Student: How does the starting design sit on its target, a Cro/CI family transcriptional regulator from Neisseria gonorrhoeae?

Target: MDYVTVAAAWAREKLGGNLNKIQVITARGDSMEPTIENGDVMFVDTAVEAFDGDGLYLLWYIDGLKAKRLQSTVGGGLMIISDNSSYRTETVRGEDLNAVRIIGRIRGAWRLSQF

Starting nanobody: QVKLQESGGGLVQPGGSLRLSCASSVPLSELLTLGWYRQAPGKQRELVAGIVYYSIPIYADSVKGRFTISRDDAKNTVFLQMNSLTTEDTAVYYCNAGRDADASGYRYWGQGTQVTVSS

Predicted structure:
């Protein structure tokens, strides 16, 4: 069981107002490099359960959790973007939107450097 | 290597309850996601309930309020309590777990347990 303790005023300023819905999750993998690197600690706003604007989201795929950038399209679909250009952008529409479940919006991340 | 073994499935009348269990060969603290999926005949496998890490439960809309996912770390076991069952809940139920937040990691599946709801 892991947790991070921060001052409430700092957390409200940096992460937004609904702190009891913020979850701390360590990023794994390289699909969002350089924006989110392997080992970064993500602050995920789980009050956000649906797309609410372009930004970074934690998504539940059938095969696991993924951090991705979501961007709406003029045609009503969603682009699922990995910031690492080695990964392909996917666009999902219609019934394919049901294959991806939004866990929350990523509000920020910490990178722990070891000295 | 993670091995998952489901139990608790069976035949139940509409309105009844079942509790599914999924035993893990490793401590649950090593697993980022724990979940239950189901597949009815002729349908695609769908997420029923999941826990992200320690504390974020999610549920399919069709089961909210009736199903509860939980974990017992001392027993290395994930549970799905299923209440107010209907014939629409008839399916093979699969336990699933994963170690990370990126699809590059290997996902682990149980062999499934049959739940049949009929009068």
């Amino acid at each position: 069981m892991d947790y991070v303790t921060v001052a409430a005023a700092w957390a409200r300023e940096k992460l937004g107002g609904n702190l009891n819905k913020i979850q701390v999750i360590t990023a794994r993998g390289d699909s969002m490099e350089p924006t989110i690197e392997n080992g970064d600690v993500m602050f995920v706003d789980t009050a956000v359960e649906a797309f609410d604007g372009d930004g970074l989201y934690l998504l539940w795929y059938i095969d696991g959790l993924k951090a991705k950038r979501l961007q709406s399209t003029v045609g009503g679909g969603l682009m699922i973007i990995s910031d690492n250009s080695s990964y392909r952008t996917e666009t999902v529409r219609g019934e394919d939107l049901n294959a991806v479940r939004i866990i929350g919006r990523i509000r920020g991340a910490w990178r722990l450097s070891q000295f | 290597q993670v091995k998952l073994q489901e139990s608790g499935g069976g035949l139940v009348q509409p309105g009844g309850s079942l509790r599914l269990s999924c035993a893990s060969s490793v401590p649950l603290s090593e697993l980022l996601t724990l979940g239950w999926y189901r597949q009815a005949p002729g349908k695609q496998r769908e997420l029923v309930a999941g826990i992200v890490y320690y504390s974020i439960p999610i549920y399919a809309d069709s089961v909210k309020g009736r199903f509860t996912i939980s974990r017992d770390d001392a027993k290395n076991t994930v549970f799905l309590q299923m209440n107010s069952l209907t014939t629409e809940d008839t399916a093979v139920y699969y336990c699933n777990a994963g170690r990370d937040a990126d699809a590059s990691g290997y996902r682990y599946w149980g062999q499934g347990t049959q739940v049949t709801v009929s009068s």

Tutor: Numbering each chain sequentially, the binder's CDR1, CDR2 and nearby framework gather around target W60, L65 and I103. CDR3 pairs backbones with target L65 and K66 and reaches target R28. None of these binders has been made or tested, so all structures and outcomes are predictions.

Student: Is it a worse binder after G50->V/A101->I/R107->H?

Tutor: No, it is predicted to bind better and becomes the baseline. V50 rests against target W60, which glycine only grazed, and I101 extends alanine's reach to target I25 and L58. H107 loses arginine's hydrogen bond to the target D63 backbone. Added nonpolar contact plausibly outweighs that, though no substitution is isolated.

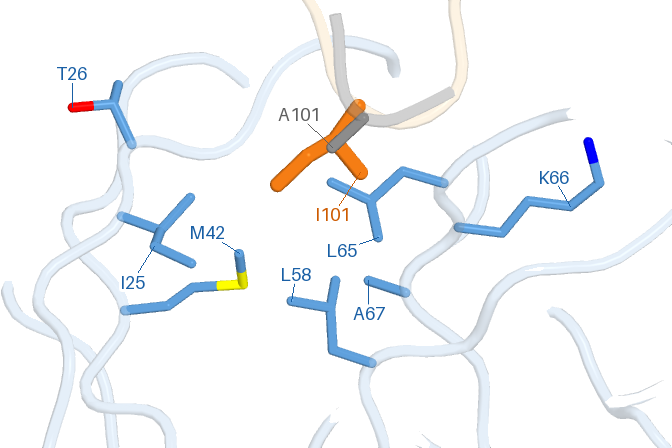
A101->I near target I25, L58 and L65, with the old side chain gray, the new one orange and target residues blue. These views use one predicted model apiece and draw its polar contacts as dashes; the text counts only contacts that most of the models share.

Student: Tell me whether T33->D/Y53->H/D102->Y affects binding.

Tutor: It seems to: predicted binding weakens greatly. No reliable pose emerges, so the new contacts are unknown. T33 lay against target W60 and L65, where a charge may be unwelcome, while Y53 and D102 hydrogen-bonded to target D2 and S31, respectively.

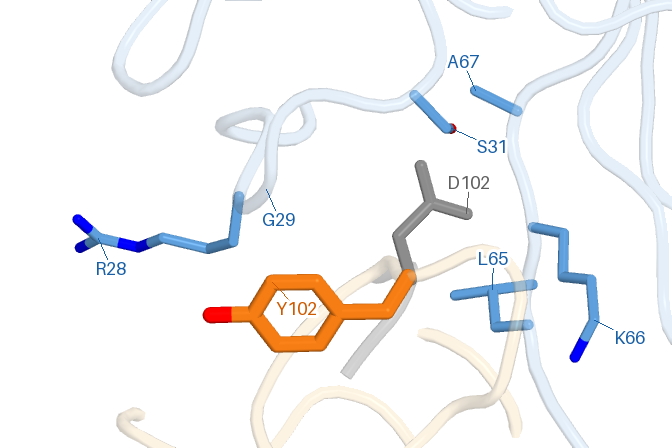
D102->Y near target R28, S31 and L65.

Student: How would L32->M change the interaction?

Tutor: It likely wouldn't, so the baseline stays. Leucine touches target I25 and L65, whereas methionine turns to target R28. Binder Y53 picks up the I25 contact, perhaps compensating.

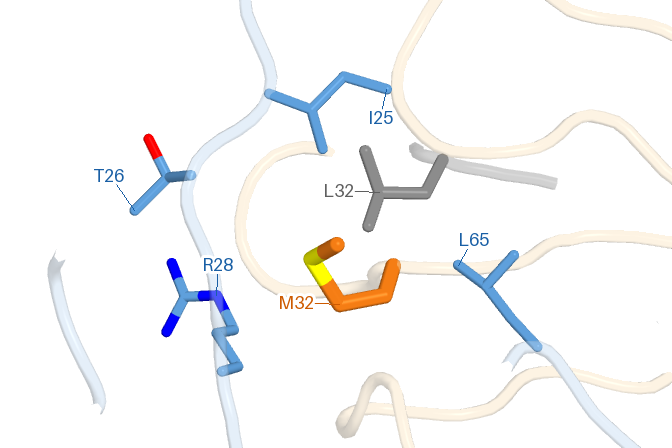
L32->M near target I25, R28 and L65.

Student: Is binding worse after Y53->F?

Tutor: No, it is predicted to be far better, and this becomes the baseline. Tyrosine hydrogen-bonded to the target D2 backbone. Phenylalanine instead nestles among target M1, Q23, I25, T46, L58 and I103. Only a hydroxyl is removed, suggesting that this polar group kept the ring out of a largely hydrophobic pocket.

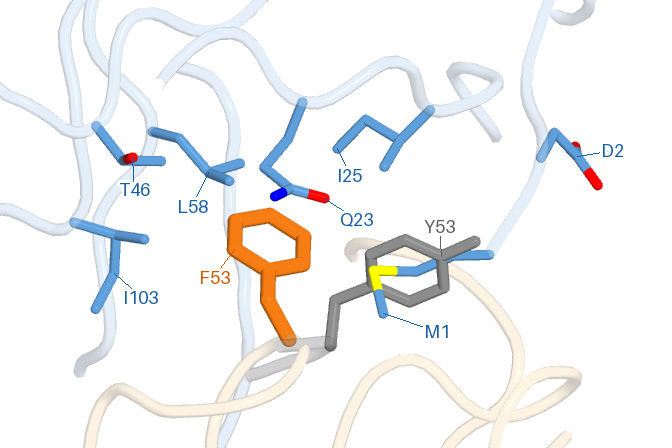
Y53->F near target D2, I25, L58 and I103.

Student: Does Y54->Q/I56->L affect binding?

Tutor: It seems to: predicted binding weakens. Q54 gives up tyrosine's contact with target M1. L56 leaves target T46 and I103 and only brushes target R101. Leucine is as hydrophobic as isoleucine, so branching may matter here, though either substitution could be responsible.

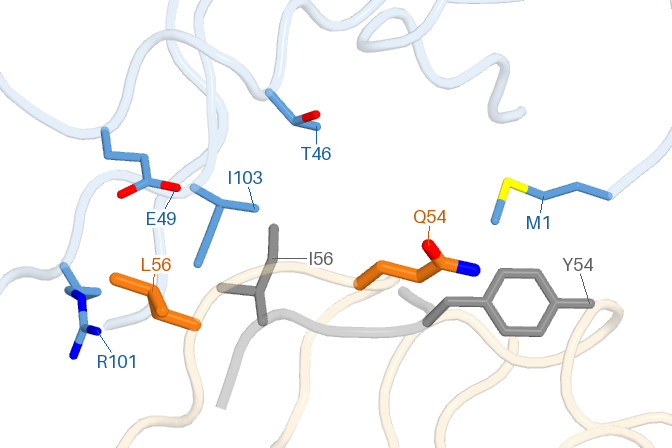
Y54->Q/I56->L near target M1, T46 and I103.

Student: What would V50->A/Y54->N do to the interaction?

Tutor: It would weaken it, by prediction. A50 still meets target W60, but has less surface to offer, and N54 hardly reaches target M1. Binder I56 also loses target I103. The smaller side chains probably leave a looser fit.

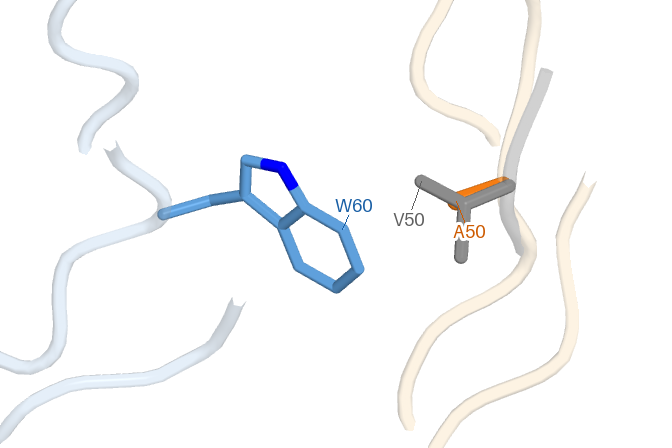
V50->A beside target W60.

Student: Is the binder worse after L31->W/V52->Y/F53->R/I101->A?

Tutor: Yes, far worse in the prediction, with no dependable pose. Arginine replaces the pocket-filling F53, alanine shortens a side chain touching target A27, M42 and L65, and tyrosine adds bulk beside target L65 and I103. Any of these could hurt. L31 made only glancing contact with target M1.

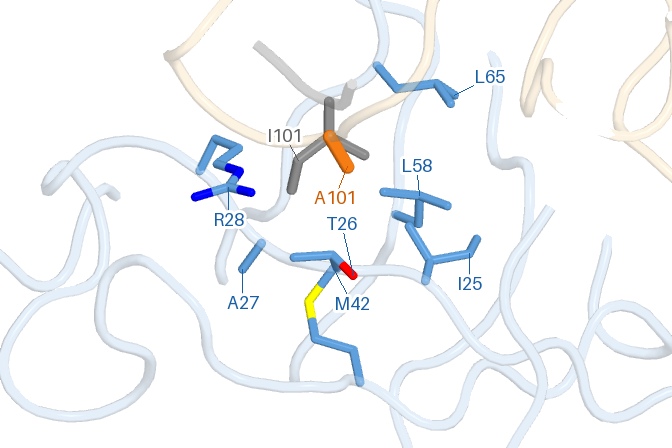
I101->A near target A27, M42 and L65.

Student: Tell me whether S29->K/D100->E/I101->Y matters.

Tutor: It seems to: predicted binding weakens. K29 loses the backbone hydrogen bond to target M1, while E100 keeps the salt bridge to target R28. Y101 touches more of the target and hydrogen-bonds to its A67 backbone, but binder D102 loses its backbone pairing with target L65. The extra contact may not repay those lost bonds.

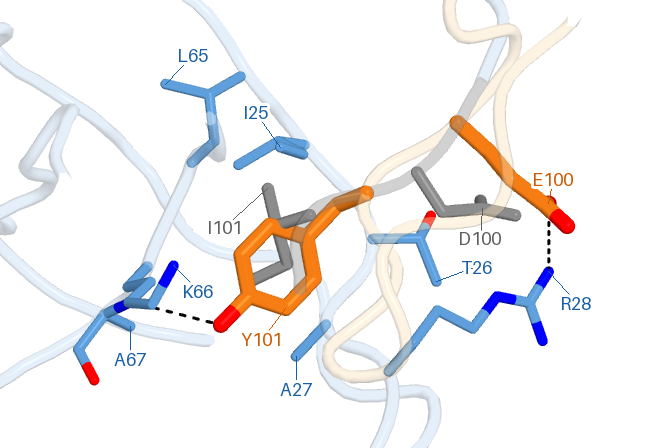
D100->E/I101->Y near target R28, L65 and A67.

Student: How would E30->S/D102->N change the interaction?

Tutor: It likely wouldn't, and the baseline stands. E30 only skimmed target M1, so serine has little to lose. N102 keeps the backbone pairing with target L65 and adds a hydrogen bond to the target R28 backbone. The charge at 102 appears dispensable.

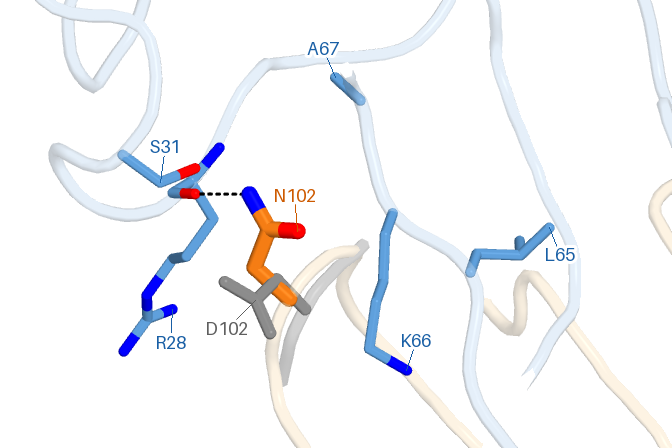
D102->N near target R28 and L65.

Student: Is binding worse with L32->R/I101->D/H107->D?

Tutor: Yes, it is predicted to be worse, and the pose shifts. R32 loses target M1 and L65. D101 trades contact with target A27, M42 and L65 for a backbone hydrogen bond to target R28, and D107 loses a faint contact with target D63. Charges probably suit the nonpolar surroundings of 32 and 101 poorly.

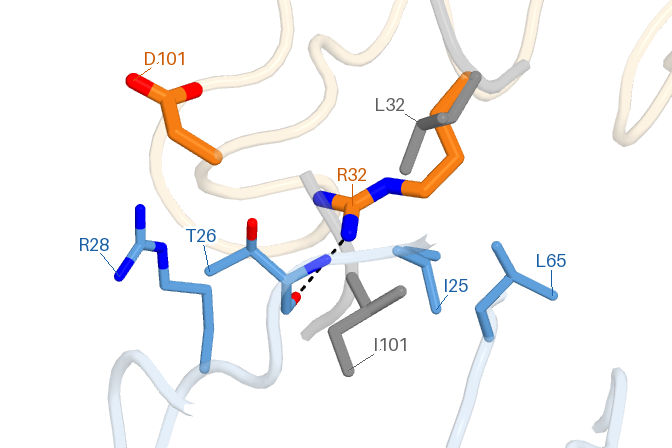
L32->R/I101->D near target I25, R28 and L65, with the old binder laid onto the new pose.

Student: Does T33->N/V52->I affect binding?

Tutor: It seems to: predicted binding improves, giving a new baseline. I52 keeps target L65 and I103 and adds target W60, as though its extra carbon fills a gap. N33 keeps W60 but lets go of L65. Binder Y37 and H107 also gain hydrogen bonds to target D63, so the credit can't be assigned.

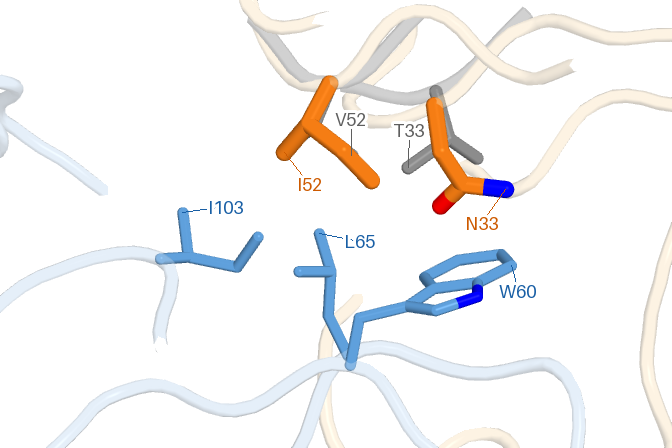
T33->N/V52->I near target W60, L65 and I103.

Student: How would E30->S/V50->G/S55->T change things?

Tutor: Binding is expected to weaken greatly, with a shifted pose. G50 keeps only a trace of valine's contact with target W60. Residue 55 has no lasting contact either way, and E30->S appeared earlier in a neutral variant, so losing valine is the likeliest cause.

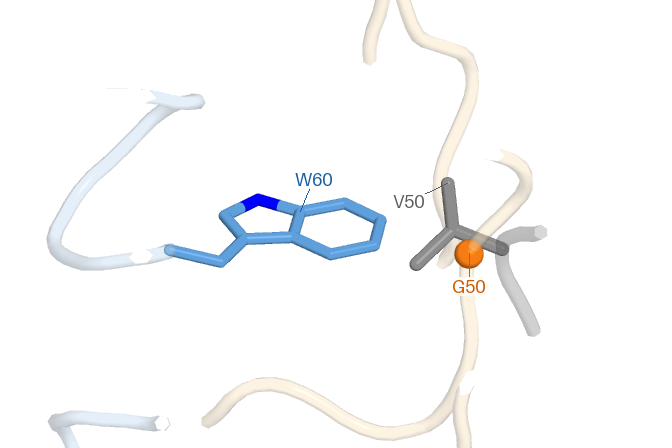
V50->G beside target W60.

Student: Is it a worse binder after Y54->F?

Tutor: Yes, the prediction is worse. Tyrosine lies against target M1, whereas phenylalanine finds no stable contact. Removing a hydroxyl helps at 53 but hurts next door, and the contacts don't reveal why the ring needs it here.

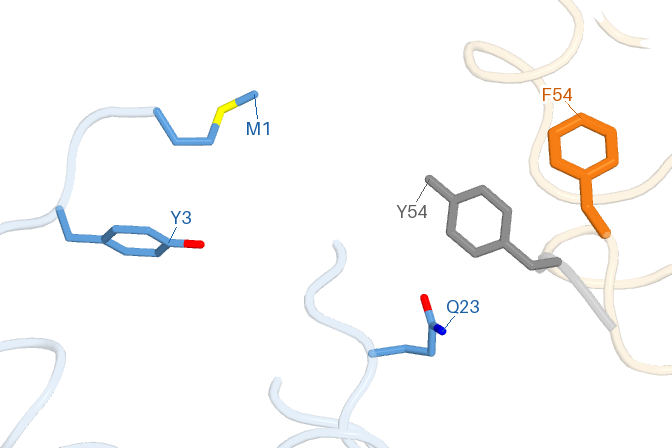
Y54->F near target M1, Y3 and Q23.

Student: Tell me whether F53->H/Y54->T/S104->Y affects binding.

Tutor: It seems to: predicted binding weakens greatly. H53 hydrogen-bonds to the target V24 backbone but retains only I25 from the target's pocket. T54 loses target M1, and Y104 gains target Y87. A polar ring at 53 again looks unsuitable, although losing Y54 probably contributes.

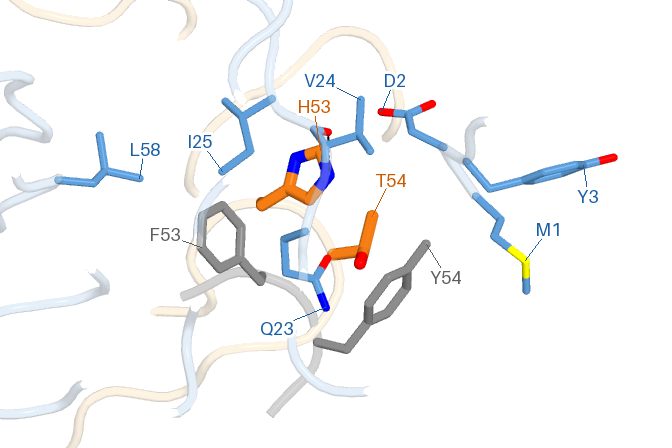
F53->H/Y54->T near target M1, V24 and I25.

Student: How would E30->M/N33->V/I56->W change the interaction?

Tutor: It would weaken it greatly, according to the model. M30 has no lasting contact, and V33 still meets target W60. W56 gains a backbone hydrogen bond to target R101 but abandons target T46 and I103, perhaps being too bulky. Binder Y37 also loses its hydrogen bond to target D63.

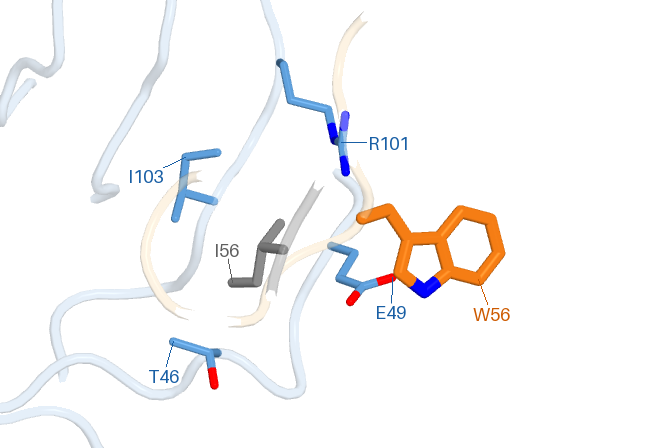
I56->W near target T46, R101 and I103.

Student: Is binding worse after S29->G/L31->F/P57->S/I58->L?

Tutor: No, it is predicted to be better, and this becomes the baseline. G29 keeps the backbone bond to target M1, while F31 and S57 make no lasting contact. Binder L58 touches target W60 and R101, as isoleucine did, and binder L47 regains W60. So little changes that the contacts don't really explain the gain.

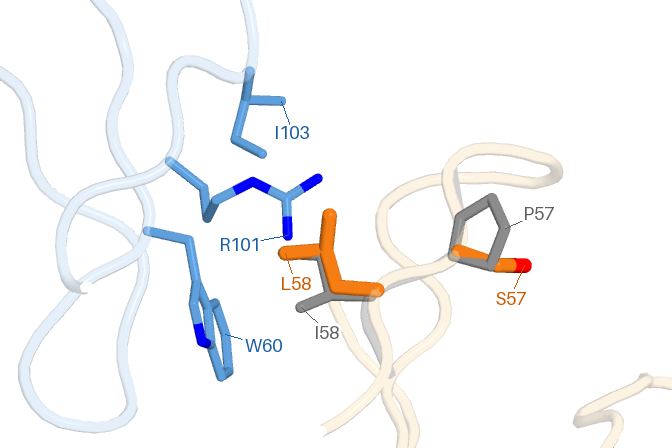
P57->S/I58->L near target W60 and R101.

Student: Does G29->S/S57->I/L58->V affect binding?

Tutor: It seems to: predicted binding weakens. S29 loses the backbone bond to target M1, and I57 only brushes target R101. The shorter V58 keeps R101 but no longer reaches target W60, and binder Y37 separates from target D63.

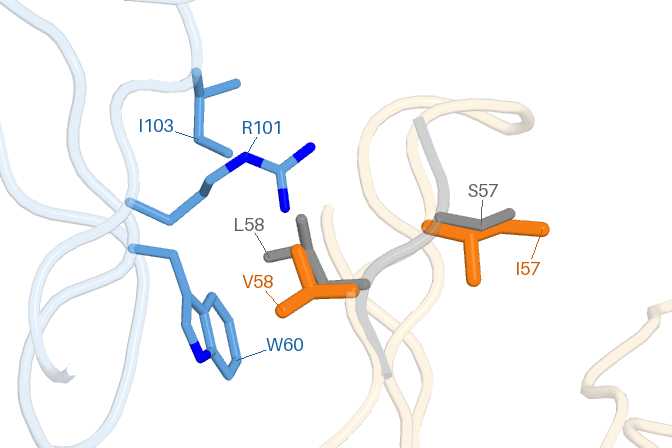
S57->I/L58->V near target W60 and R101.

Student: How would S57->I/L58->V alone change the interaction?

Tutor: It is expected to weaken it too, so the decline doesn't require G29->S. Again I57 offers little, V58 misses target W60, and binder Y37 loses its hydrogen bond to target D63. Valine may be too short, though an effect of I57 can't be excluded.

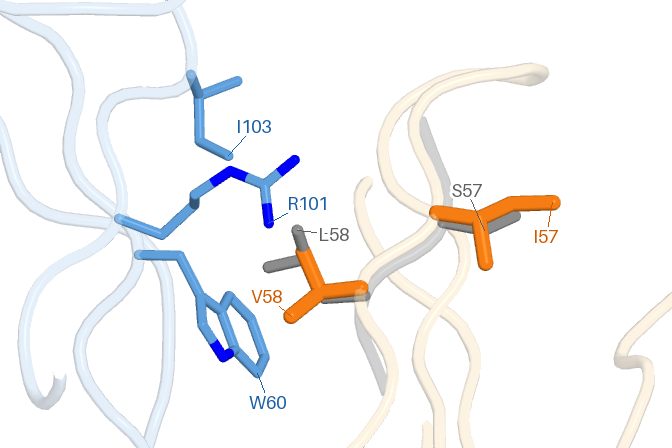
S57->I/L58->V beside target W60, R101 and I103.

Student: Which design comes out best overall?

Tutor: The one carrying G50->V/A101->I/R107->H, Y53->F, T33->N/V52->I and S29->G/L31->F/P57->S/I58->L. It is predicted to bind far better than the start, with a confidently modelled interface.

Final nanobody: QVKLQESGGGLVQPGGSLRLSCASSVPLGEFLNLGWYRQAPGKQRELVAVIIFYSISLYADSVKGRFTISRDDAKNTVFLQMNSLTTEDTAVYYCNAGRDIDASGYHYWGQGTQVTVSS

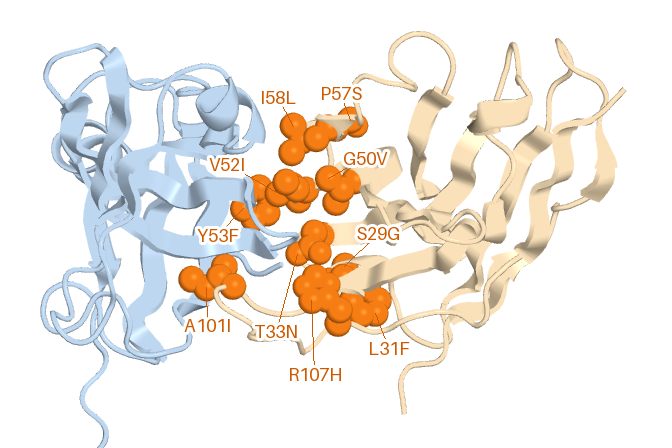
The final complex, with the target pale blue, the binder pale orange and side chains that differ from the start as orange spheres.

Student: So what does this target want from a binder?

Tutor: The predictions favor closely fitted hydrophobic side chains, especially in CDR2. The clearest preferences are phenylalanine at binder 53, in the pocket around target I25, L58 and I103, and tyrosine at 54, against target M1.

Evidence from combined substitutions points to binder V50, I52 and L58 around target W60, binder I56 against target T46 and I103, and binder I101 beside target A27 and L65. Leucine or methionine serves at binder 32. The favored design also keeps backbone bonds from binder 29 to target M1 and from binder 102 to target L65, plus hydrogen bonds to target D63.

The predictions argue against polar groups at binder 53, charges at 32 or 101, smaller residues at 50 or 58, and large rings at 52, 56 or 101. A new hydrogen bond generally doesn't appear to repay lost hydrophobic contact.